# Fitting an antibody to a loop of a DUF1653 protein

Let's begin with a lysine. It sits on a loop of our target, a DUF1653 domain-containing protein, and offers a binder both a positive charge and a long hydrocarbon stem. An aspartate and a proline lie earlier in the same loop, with strands alongside. Our binder is an antibody Fv, a heavy-chain and a light-chain variable domain. Every structure and outcome here is a computer prediction, and nothing has been measured at the bench.

Here is the target: MREIKIGGKYKHYKGNLYEVIMVARDSDNPKRELVVYRGLYDSPEFGKNPVWVRSKEDFLAKVTEDGKTFFKFEEVMRKTE

And here is the starting antibody: VH: QVQLQQPGTDLVKPGASVKLSCKASGYLSTNYAMHWVKQRPGQGLEWIGNIFTESGKTNQNEKFKNKATLTVDKSSSTAYMHLSSLTSEDSAVYYCAIRNYGDEYWGQGTTLTVSS VL: DIVMTQSQKFMSTSVGDRVSVTCKASQNVIQNVAWYQQKPGQSPKALIYSASIRFSGVPDRFTGSGSGTDFTLTISDVQSEDLTEYFCEQGYSGIVTFGGGTKLEIK

Here is the predicted structure of the unmutated complex.
Amino acid sequence: MREIKIGGKYKHYKGNLYEVIMVARDSDNPKRELVVYRGLYDSPEFGKNPVWVRSKEDFLAKVTEDGKTFFKFEEVMRKTE
Amino acid sequence: QVQLQQPGTDLVKPGASVKLSCKASGYLSTNYAMHWVKQRPGQGLEWIGNIFTESGKTNQNEKFKNKATLTVDKSSSTAYMHLSSLTSEDSAVYYCAIRNYGDEYWGQGTTLTVSS
Amino acid sequence: DIVMTQSQKFMSTSVGDRVSVTCKASQNVIQNVAWYQQKPGQSPKALIYSASIRFSGVPDRFTGSGSGTDFTLTISDVQSEDLTEYFCEQGYSGIVTFGGGTKLEIK
């Protein structure tokens, strides 16, 4: 069971890097948590560092492609001193 | 690590065209955007446009729509900006810049002089 | 078009001071503002993205704040190398615009 780290950086399995801003509750379904995060890239339509949202469940989910299973978002650990 | 290499100077005549280059090296993401920025002597920064290296998609400042054409050669990791119908107002430093894996990198700039 | 306005073209300060450079967007850009430093004869150096987040290697005396239309770059404990020019930038959509710049000078 993985924990989402606020301010943490995550790499999407398709290669883009993201940074978690916060975790919020869905006001229509408060037991459902939503991850608010930003891209660390330029988007053609949505500009620099676009902000996205998806459910916590989906953010932490695994993906299966070509018979291999891996995390949709993998935390990128920074060296800290 | 990541570096953007631009020629230092270019001298051209009014009415001609020029193709400025920016070569990216280092560990690059697959679909970064190359931004181009103009700066006349003693003036501020003026965004010209960008080009996305994988898709070739561009966004461009309307002011430069008929002045600048952006292209990329993926095999050499080199972006190009073609400037047409040059006038003295095109004399400036032209920078390239990218965001790559969360960091931002700038070239040293090409000084373009359009002399009569 | 989103216009970024830095109303003060020049500001005087002294080493050790705290100074704030302001930037106003002509429409809501949420937090999609970056700040750049440019020393004479050099390319710009990125300081802040998303209004308040420092790029790697940027000293913590540089702080960014604001959202919506009003943005501020604050330099605490000003150093002599900080006496140069600063630009804000919006990148909310696919089109980017810079502010006109603010030059910090010695008092």

Residues are numbered sequentially along each chain, without a standard antibody scheme. Our lysine is target Lys48. At the outset it forms a salt bridge with light-chain Glu89, while its backbone hydrogen-bonds to light-chain Asn32 and Gly91. The heavy chain meets target Asp42 through Ala33 and His35, and target Pro44 through Phe52, Lys57 and Asn59.

A script chooses the swaps. Each design is built on, and compared with, the best one so far, which we'll call the baseline.

## 1. Heavy-chain F52T and R99N, light-chain G91D

We make these three swaps together, and predicted affinity falls sharply. The model cannot place the antibody reliably, so we have only the old contacts to go on. Heavy-chain Phe52 lies against target Asp42, Ser43 and Pro44, heavy-chain Arg99 hydrogen-bonds to target Asn49, and light-chain Gly91 holds the backbone of target Lys48. All three positions touch the loop, and we can't yet apportion the blame.

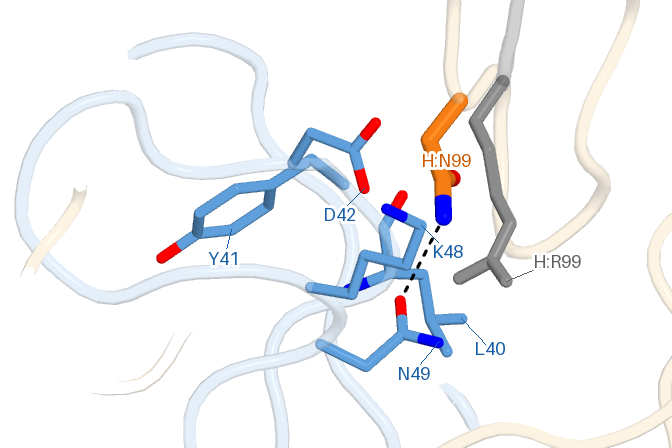
Heavy-chain R99N near target Leu40, Tyr41, Asp42, Lys48 and Asn49, with the old side chain in gray, the new one in orange and the target in blue. These views use one predicted model apiece and draw its polar contacts as dashes; some don't hold up in repeat predictions, and the text doesn't count them.

## 2. Heavy-chain K57Y and R99I, light-chain Y49W

This combination underperforms badly in silico, again without a trustworthy structure. In the baseline, heavy-chain Lys57 rests against target Pro44, and light-chain Tyr49, a framework residue, hydrogen-bonds to target Glu19 and leans on Leu40. Tryptophan is bulkier and lacks that hydroxyl, which could matter, but so could either heavy-chain swap.

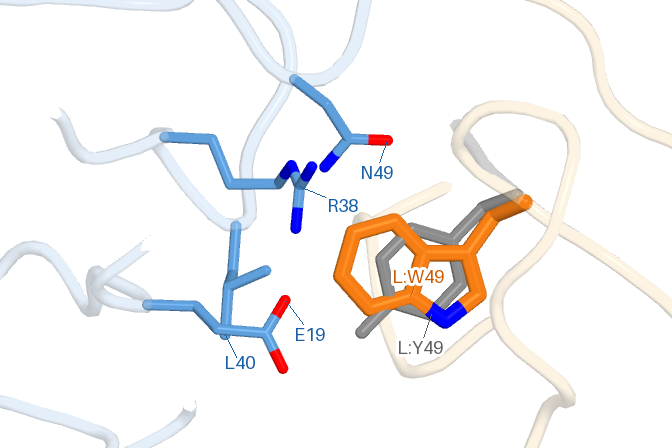
Light-chain Y49W, laid onto the earlier design's pose, with target Glu19, Arg38, Leu40 and Asn49.

## 3. Heavy-chain G102S, light-chain N32D and S93T

With these three swaps, predicted affinity drops steeply, and no dependable binding geometry emerges. Heavy-chain Gly102 and light-chain Ser93 only graze the target in the baseline, whereas light-chain Asn32 hydrogen-bonds to the backbone of target Lys48. Aspartate lacks asparagine's donor group, which makes it a suspect, though an unproven one.

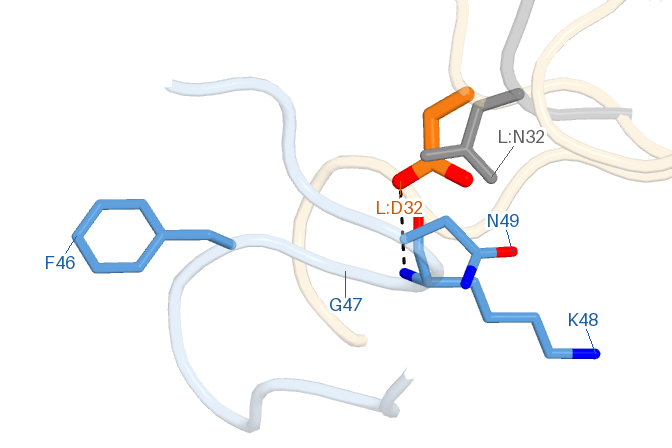
Light-chain N32D beside target Phe46, Gly47, Lys48 and Asn49.

## 4. Heavy-chain F52Y

Now a single swap, F52Y, and it underperforms in silico. We have added just a hydroxyl to the CDR-H2 ring that covers target Asp42, Ser43 and Pro44. The new arrangement is too uncertain to read, but we might infer that this spot prefers a purely nonpolar ring. The starting antibody is still our baseline.

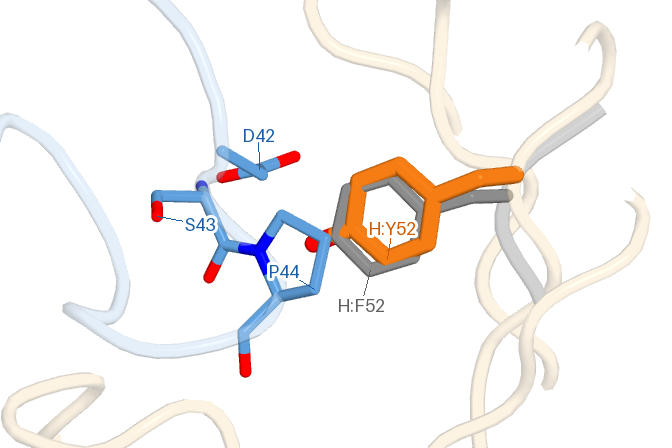
Heavy-chain F52Y with target Asp42, Ser43 and Pro44.

## 5. Heavy-chain R99N

Taken alone, R99N raises predicted affinity. The CDR-H3 arginine had a hydrogen bond to target Asn49, but it also pressed its positive charge close to that of target Lys48. Asparagine merely brushes target Leu40, Tyr41 and Asp42, and heavy-chain Glu104 now forms a salt bridge with the lysine. Trading repulsion for attraction plausibly outweighs the lost bond.

We carry R99N forward. Notice that it was also in design 1, which points to heavy-chain F52T, light-chain G91D or both as the trouble there.

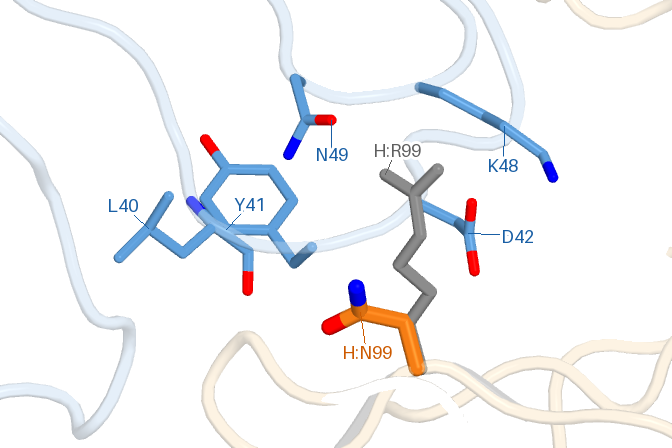
Heavy-chain R99N among target Leu40, Tyr41, Asp42, Lys48 and Asn49.

## 6. Heavy-chain G102F

Next comes G102F, and predicted affinity plunges. The model no longer settles on a placement. This CDR-H3 glycine only skims target Leu40, so it might look like an invitation to add bulk. More likely there is no room for a ring, or the loop needs a backbone shape that glycine adopts easily.

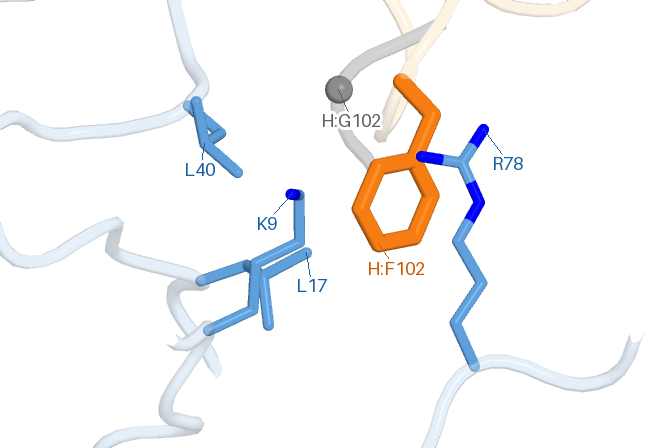
Heavy-chain G102F with target Lys9, Leu17, Leu40 and Arg78.

## 7. Heavy-chain F52Y, light-chain G91A and V96I

This trio underperforms the baseline in silico, although the local contacts look attractive. Heavy-chain Tyr52 keeps the ring's contacts and adds a hydrogen bond to the backbone of target Ser43. Light-chain Ala91 keeps its backbone bond, and both it and Ile96 nestle against target Lys48.

However, light-chain Glu89 loses its snug fit against that lysine, perhaps crowded by the larger neighbors. F52Y was also unfavorable alone, so we can't convict the light-chain swaps.

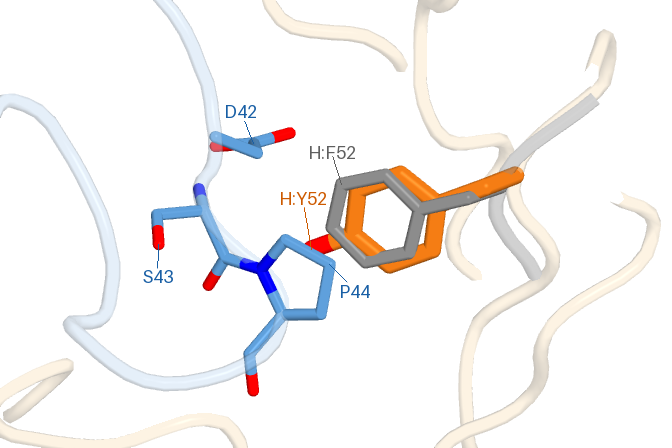
Heavy-chain F52Y next to target Asp42, Ser43 and Pro44.

## 8. Heavy-chain F52Y, light-chain Y49N and S93R

Here the three swaps bring a large fall in predicted affinity. Heavy-chain Tyr52 covers target Asp42 and Pro44 but slips off Ser43. Light-chain Asn49 bonds to target Arg38 in place of Glu19, and light-chain Arg93 makes only glancing contact with the loop. Light-chain Gln31 and Ile53 gain contacts with target Val51 and Arg38, respectively. The antibody seems to have shifted, and the new contacts apparently don't repay the old.

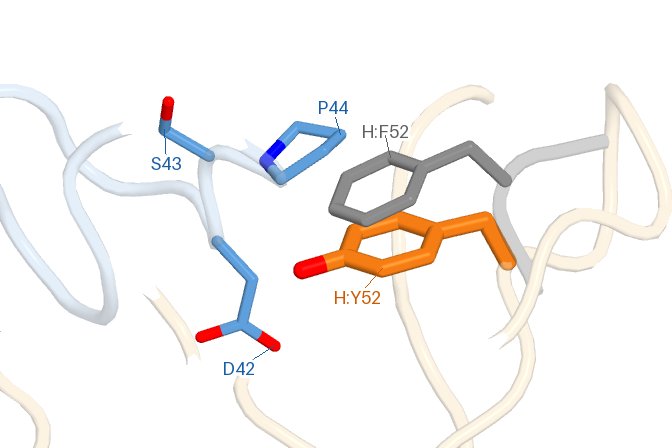
Heavy-chain F52Y alongside target Asp42, Ser43 and Pro44.

## 9. Light-chain I30Q and G94A

Pair I30Q with G94A, and the design outperforms in silico. Light-chain position 30, in CDR-L1, has no persistent target contact before or after. Position 94, in CDR-L3, lightly touches target Pro44, Glu45 and Gly47 either way. The contacts don't explain the gain. Alanine might steady its loop, but neither swap is tested alone. Both join the baseline.

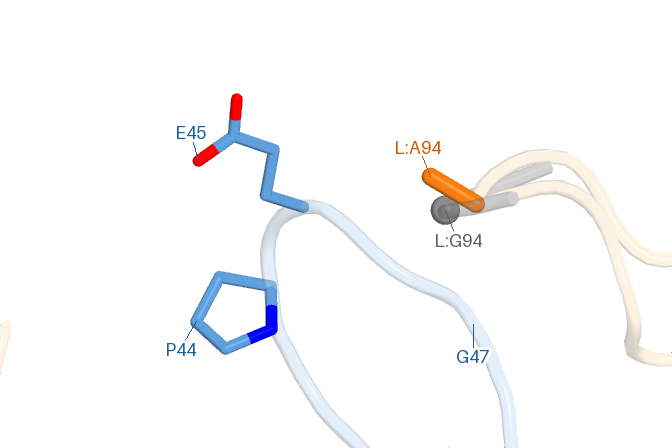
Light-chain G94A near target Pro44, Glu45 and Gly47.

## 10. Heavy-chain Y101W

With Y101W, predicted affinity holds about level. The CDR-H3 tyrosine grazes target Gly15, Leu17, Leu40 and Arg78, while tryptophan lies against target Lys11. This position appears to have room for a larger ring but gains nothing from it, so we keep tyrosine.

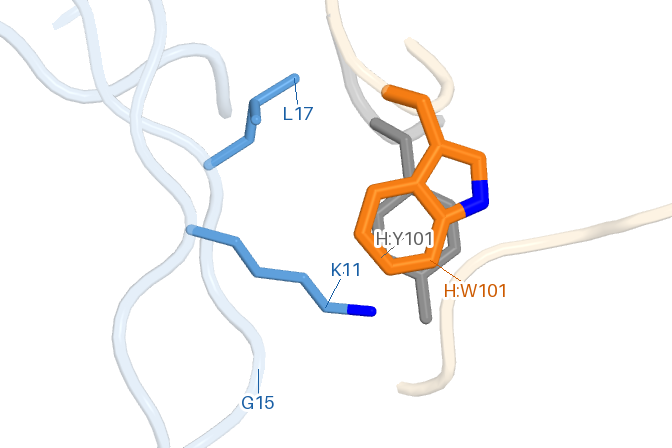
Heavy-chain Y101W with target Lys11, Gly15 and Leu17.

## 11. Light-chain Q31F and Y92D

These two swaps lower predicted affinity. Light-chain Gln31 had a faint contact with target Arg38, which phenylalanine doesn't sustain. Light-chain Tyr92 brushed target Phe46 and Gly47, and aspartate reaches only Phe46. Such small changes explain little, though a negative charge may be unwelcome near a loop that already carries acidic residues.

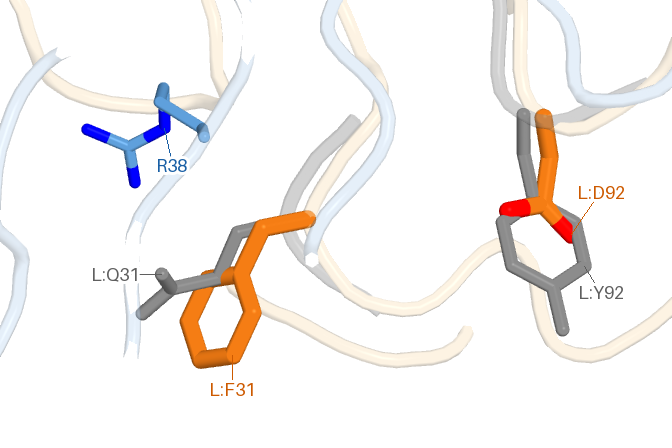
Light-chain Y92D and Q31F, with target Arg38.

## 12. Heavy-chain N59S, light-chain Y49N

Shorten both side chains, and the design underperforms by a wide margin in silico. Heavy-chain Ser59 loses asparagine's hydrogen bond to the backbone of target Pro44. Light-chain Asn49 loses tyrosine's bond and close fit to target Glu19, and light-chain Glu89 loosens against target Lys48.

Heavy-chain Asn99 gains a bond to target Asn49, and heavy-chain Tyr101 settles against target Leu17, without rescuing the design. Both shortened residues probably lack the reach for their old partners.

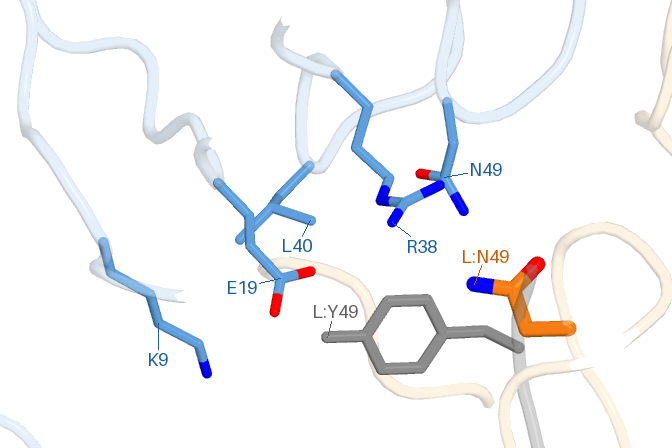
Light-chain Y49N with target Lys9, Glu19, Arg38, Leu40 and Asn49.

## 13. Heavy-chain T30K, light-chain Y92F and S93T

We combine these three, and predicted affinity rises. Heavy-chain position 30 stays clear of the target. Light-chain Phe92 still skims target Phe46 and Gly47, and light-chain Thr93 still skims Gly47. With the contacts unchanged, we have no visible cause and can credit no single swap. All three enter the baseline.

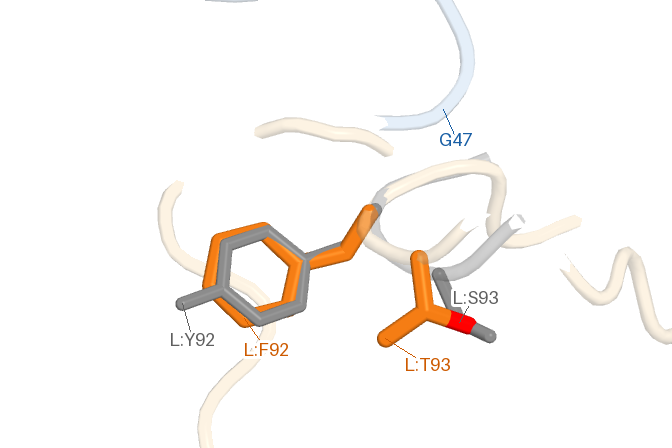
Light-chain Y92F and S93T beside target Gly47.

## 14. Heavy-chain A33N and Y101K

This pair sends predicted affinity far down, leaving no credible model of the complex. Heavy-chain Ala33 fits against target Asp42, where asparagine may be too large. Heavy-chain Lys101 replaces a ring near target Gly15, Leu17 and Leu40 with a positive charge, in the vicinity of target Lys11. Either change could be responsible.

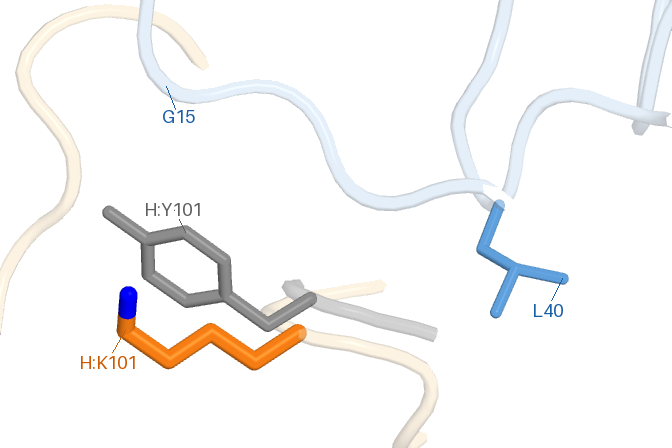
Heavy-chain Y101K, laid onto the earlier design's pose, with target Gly15 and Leu40.

## 15. Heavy-chain H35R and F52M, light-chain E89T

Together, these swaps underperform heavily in silico. Heavy-chain Arg35 turns histidine's hydrogen bond with target Asp42 into a salt bridge, but brings positive charge close to target Lys48. Light-chain Thr89 gives up the salt bridge to that lysine, and light-chain Val96 loses its contact with it too. Heavy-chain Met52 retains only target Pro44.

There are gains, including a hydrogen bond from light-chain Tyr36 to the lysine. Still, we have added a like charge and removed an opposite one, the reverse of what seemed to help in design 5.

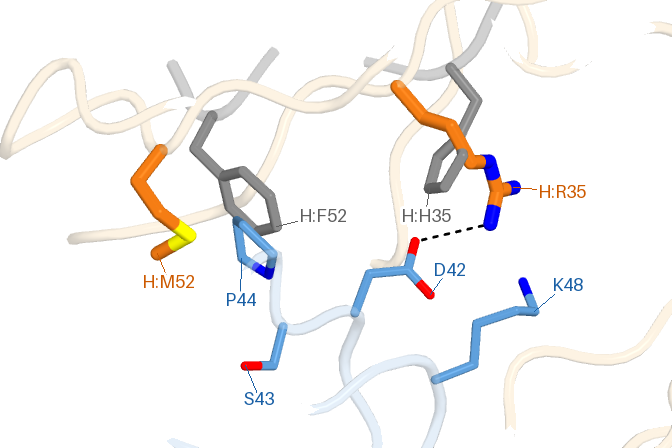
Heavy-chain H35R and F52M with target Asp42, Ser43, Pro44 and Lys48.

## 16. Light-chain F92Q

The swap F92Q leaves predicted affinity essentially unchanged. Glutamine grazes target Phe46 and Gly47 just as phenylalanine does. So light-chain position 92 doesn't seem to need a ring, and losing one is unlikely to explain design 11. Phenylalanine stays in the baseline.

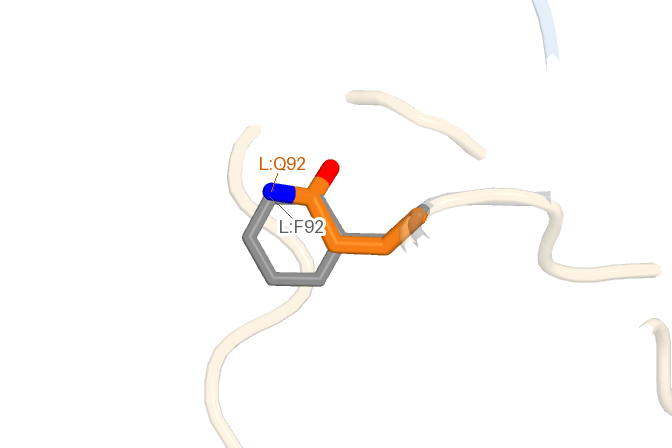
Light-chain F92Q, with no target residue close enough to be drawn.

## 17. Heavy-chain G102R, light-chain Y49F and F55Y

With this set, predicted affinity falls a long way. In the current baseline, heavy-chain Gly102 makes a backbone hydrogen bond with target Leu40. Arginine forfeits that bond, though it lies against Leu40 and forms a salt bridge with target Glu19, and it comes close to positively charged target Lys9.

Light-chain Phe49, lacking the hydroxyl, lets go of target Glu19, and light-chain Val96 loses its fit against target Lys48. Light-chain position 55 stays off the target. The lost bonds and the repulsion are plausible causes that we can't separate.

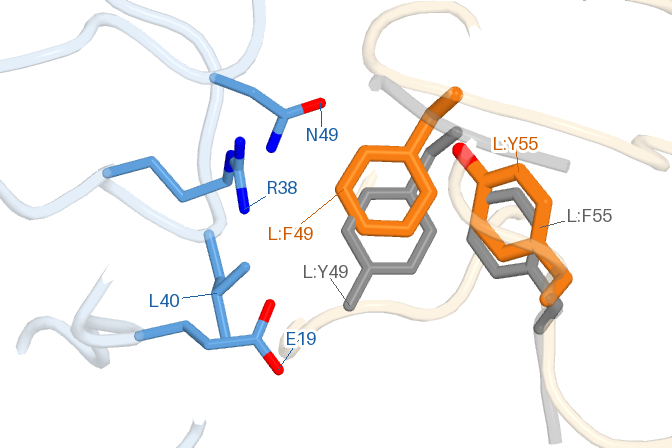
Light-chain Y49F and F55Y, with target Glu19, Arg38, Leu40 and Asn49.

## Where we end up

Design 13 is the best overall. It carries heavy-chain T30K and R99N, and light-chain I30Q, Y92F, S93T and G94A. It far outperforms the starting antibody in silico, although its modelled interface is only moderately confident.

Here is its sequence: VH: QVQLQQPGTDLVKPGASVKLSCKASGYLSKNYAMHWVKQRPGQGLEWIGNIFTESGKTNQNEKFKNKATLTVDKSSSTAYMHLSSLTSEDSAVYYCAINNYGDEYWGQGTTLTVSS VL: DIVMTQSQKFMSTSVGDRVSVTCKASQNVQQNVAWYQQKPGQSPKALIYSASIRFSGVPDRFTGSGSGTDFTLTISDVQSEDLTEYFCEQGFTAIVTFGGGTKLEIK

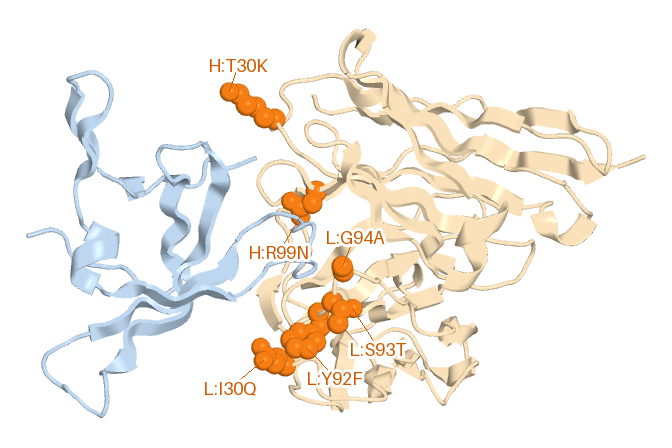
The whole final complex, with the target in pale blue, the antibody in pale orange and the side chains that differ from the start as orange spheres.

## What this target wants

Come back to target Lys48. The predictions favor acidic partners for it, light-chain Glu89 and heavy-chain Glu104, and a small neutral asparagine in place of arginine at heavy-chain position 99. Light-chain Val96 lies against the lysine, while light-chain Asn32 and Gly91 secure its backbone.

For target Asp42 through Pro44, the favored heavy-chain arrangement is a compact Ala33, a hydrogen-bonding His35, a nonpolar ring at Phe52, Lys57 against the proline, and Asn59 reaching its backbone. Beside the loop, heavy-chain Gly102 bonds to the backbone of target Leu40, light-chain Tyr49 offers a hydroxyl to target Glu19, and light-chain Ser50 bonds to target Arg38. Heavy-chain position 101 and light-chain position 92 allow some variation.

The predictions argue against positive charge near target Lys48, a hydroxyl on heavy-chain Phe52, and bulk at heavy-chain position 102. Every design that replaces light-chain Tyr49 also fares much worse, though always with other swaps present. Above all, they favor preserving this network, because a new salt bridge or hydrogen bond may cost more than it brings.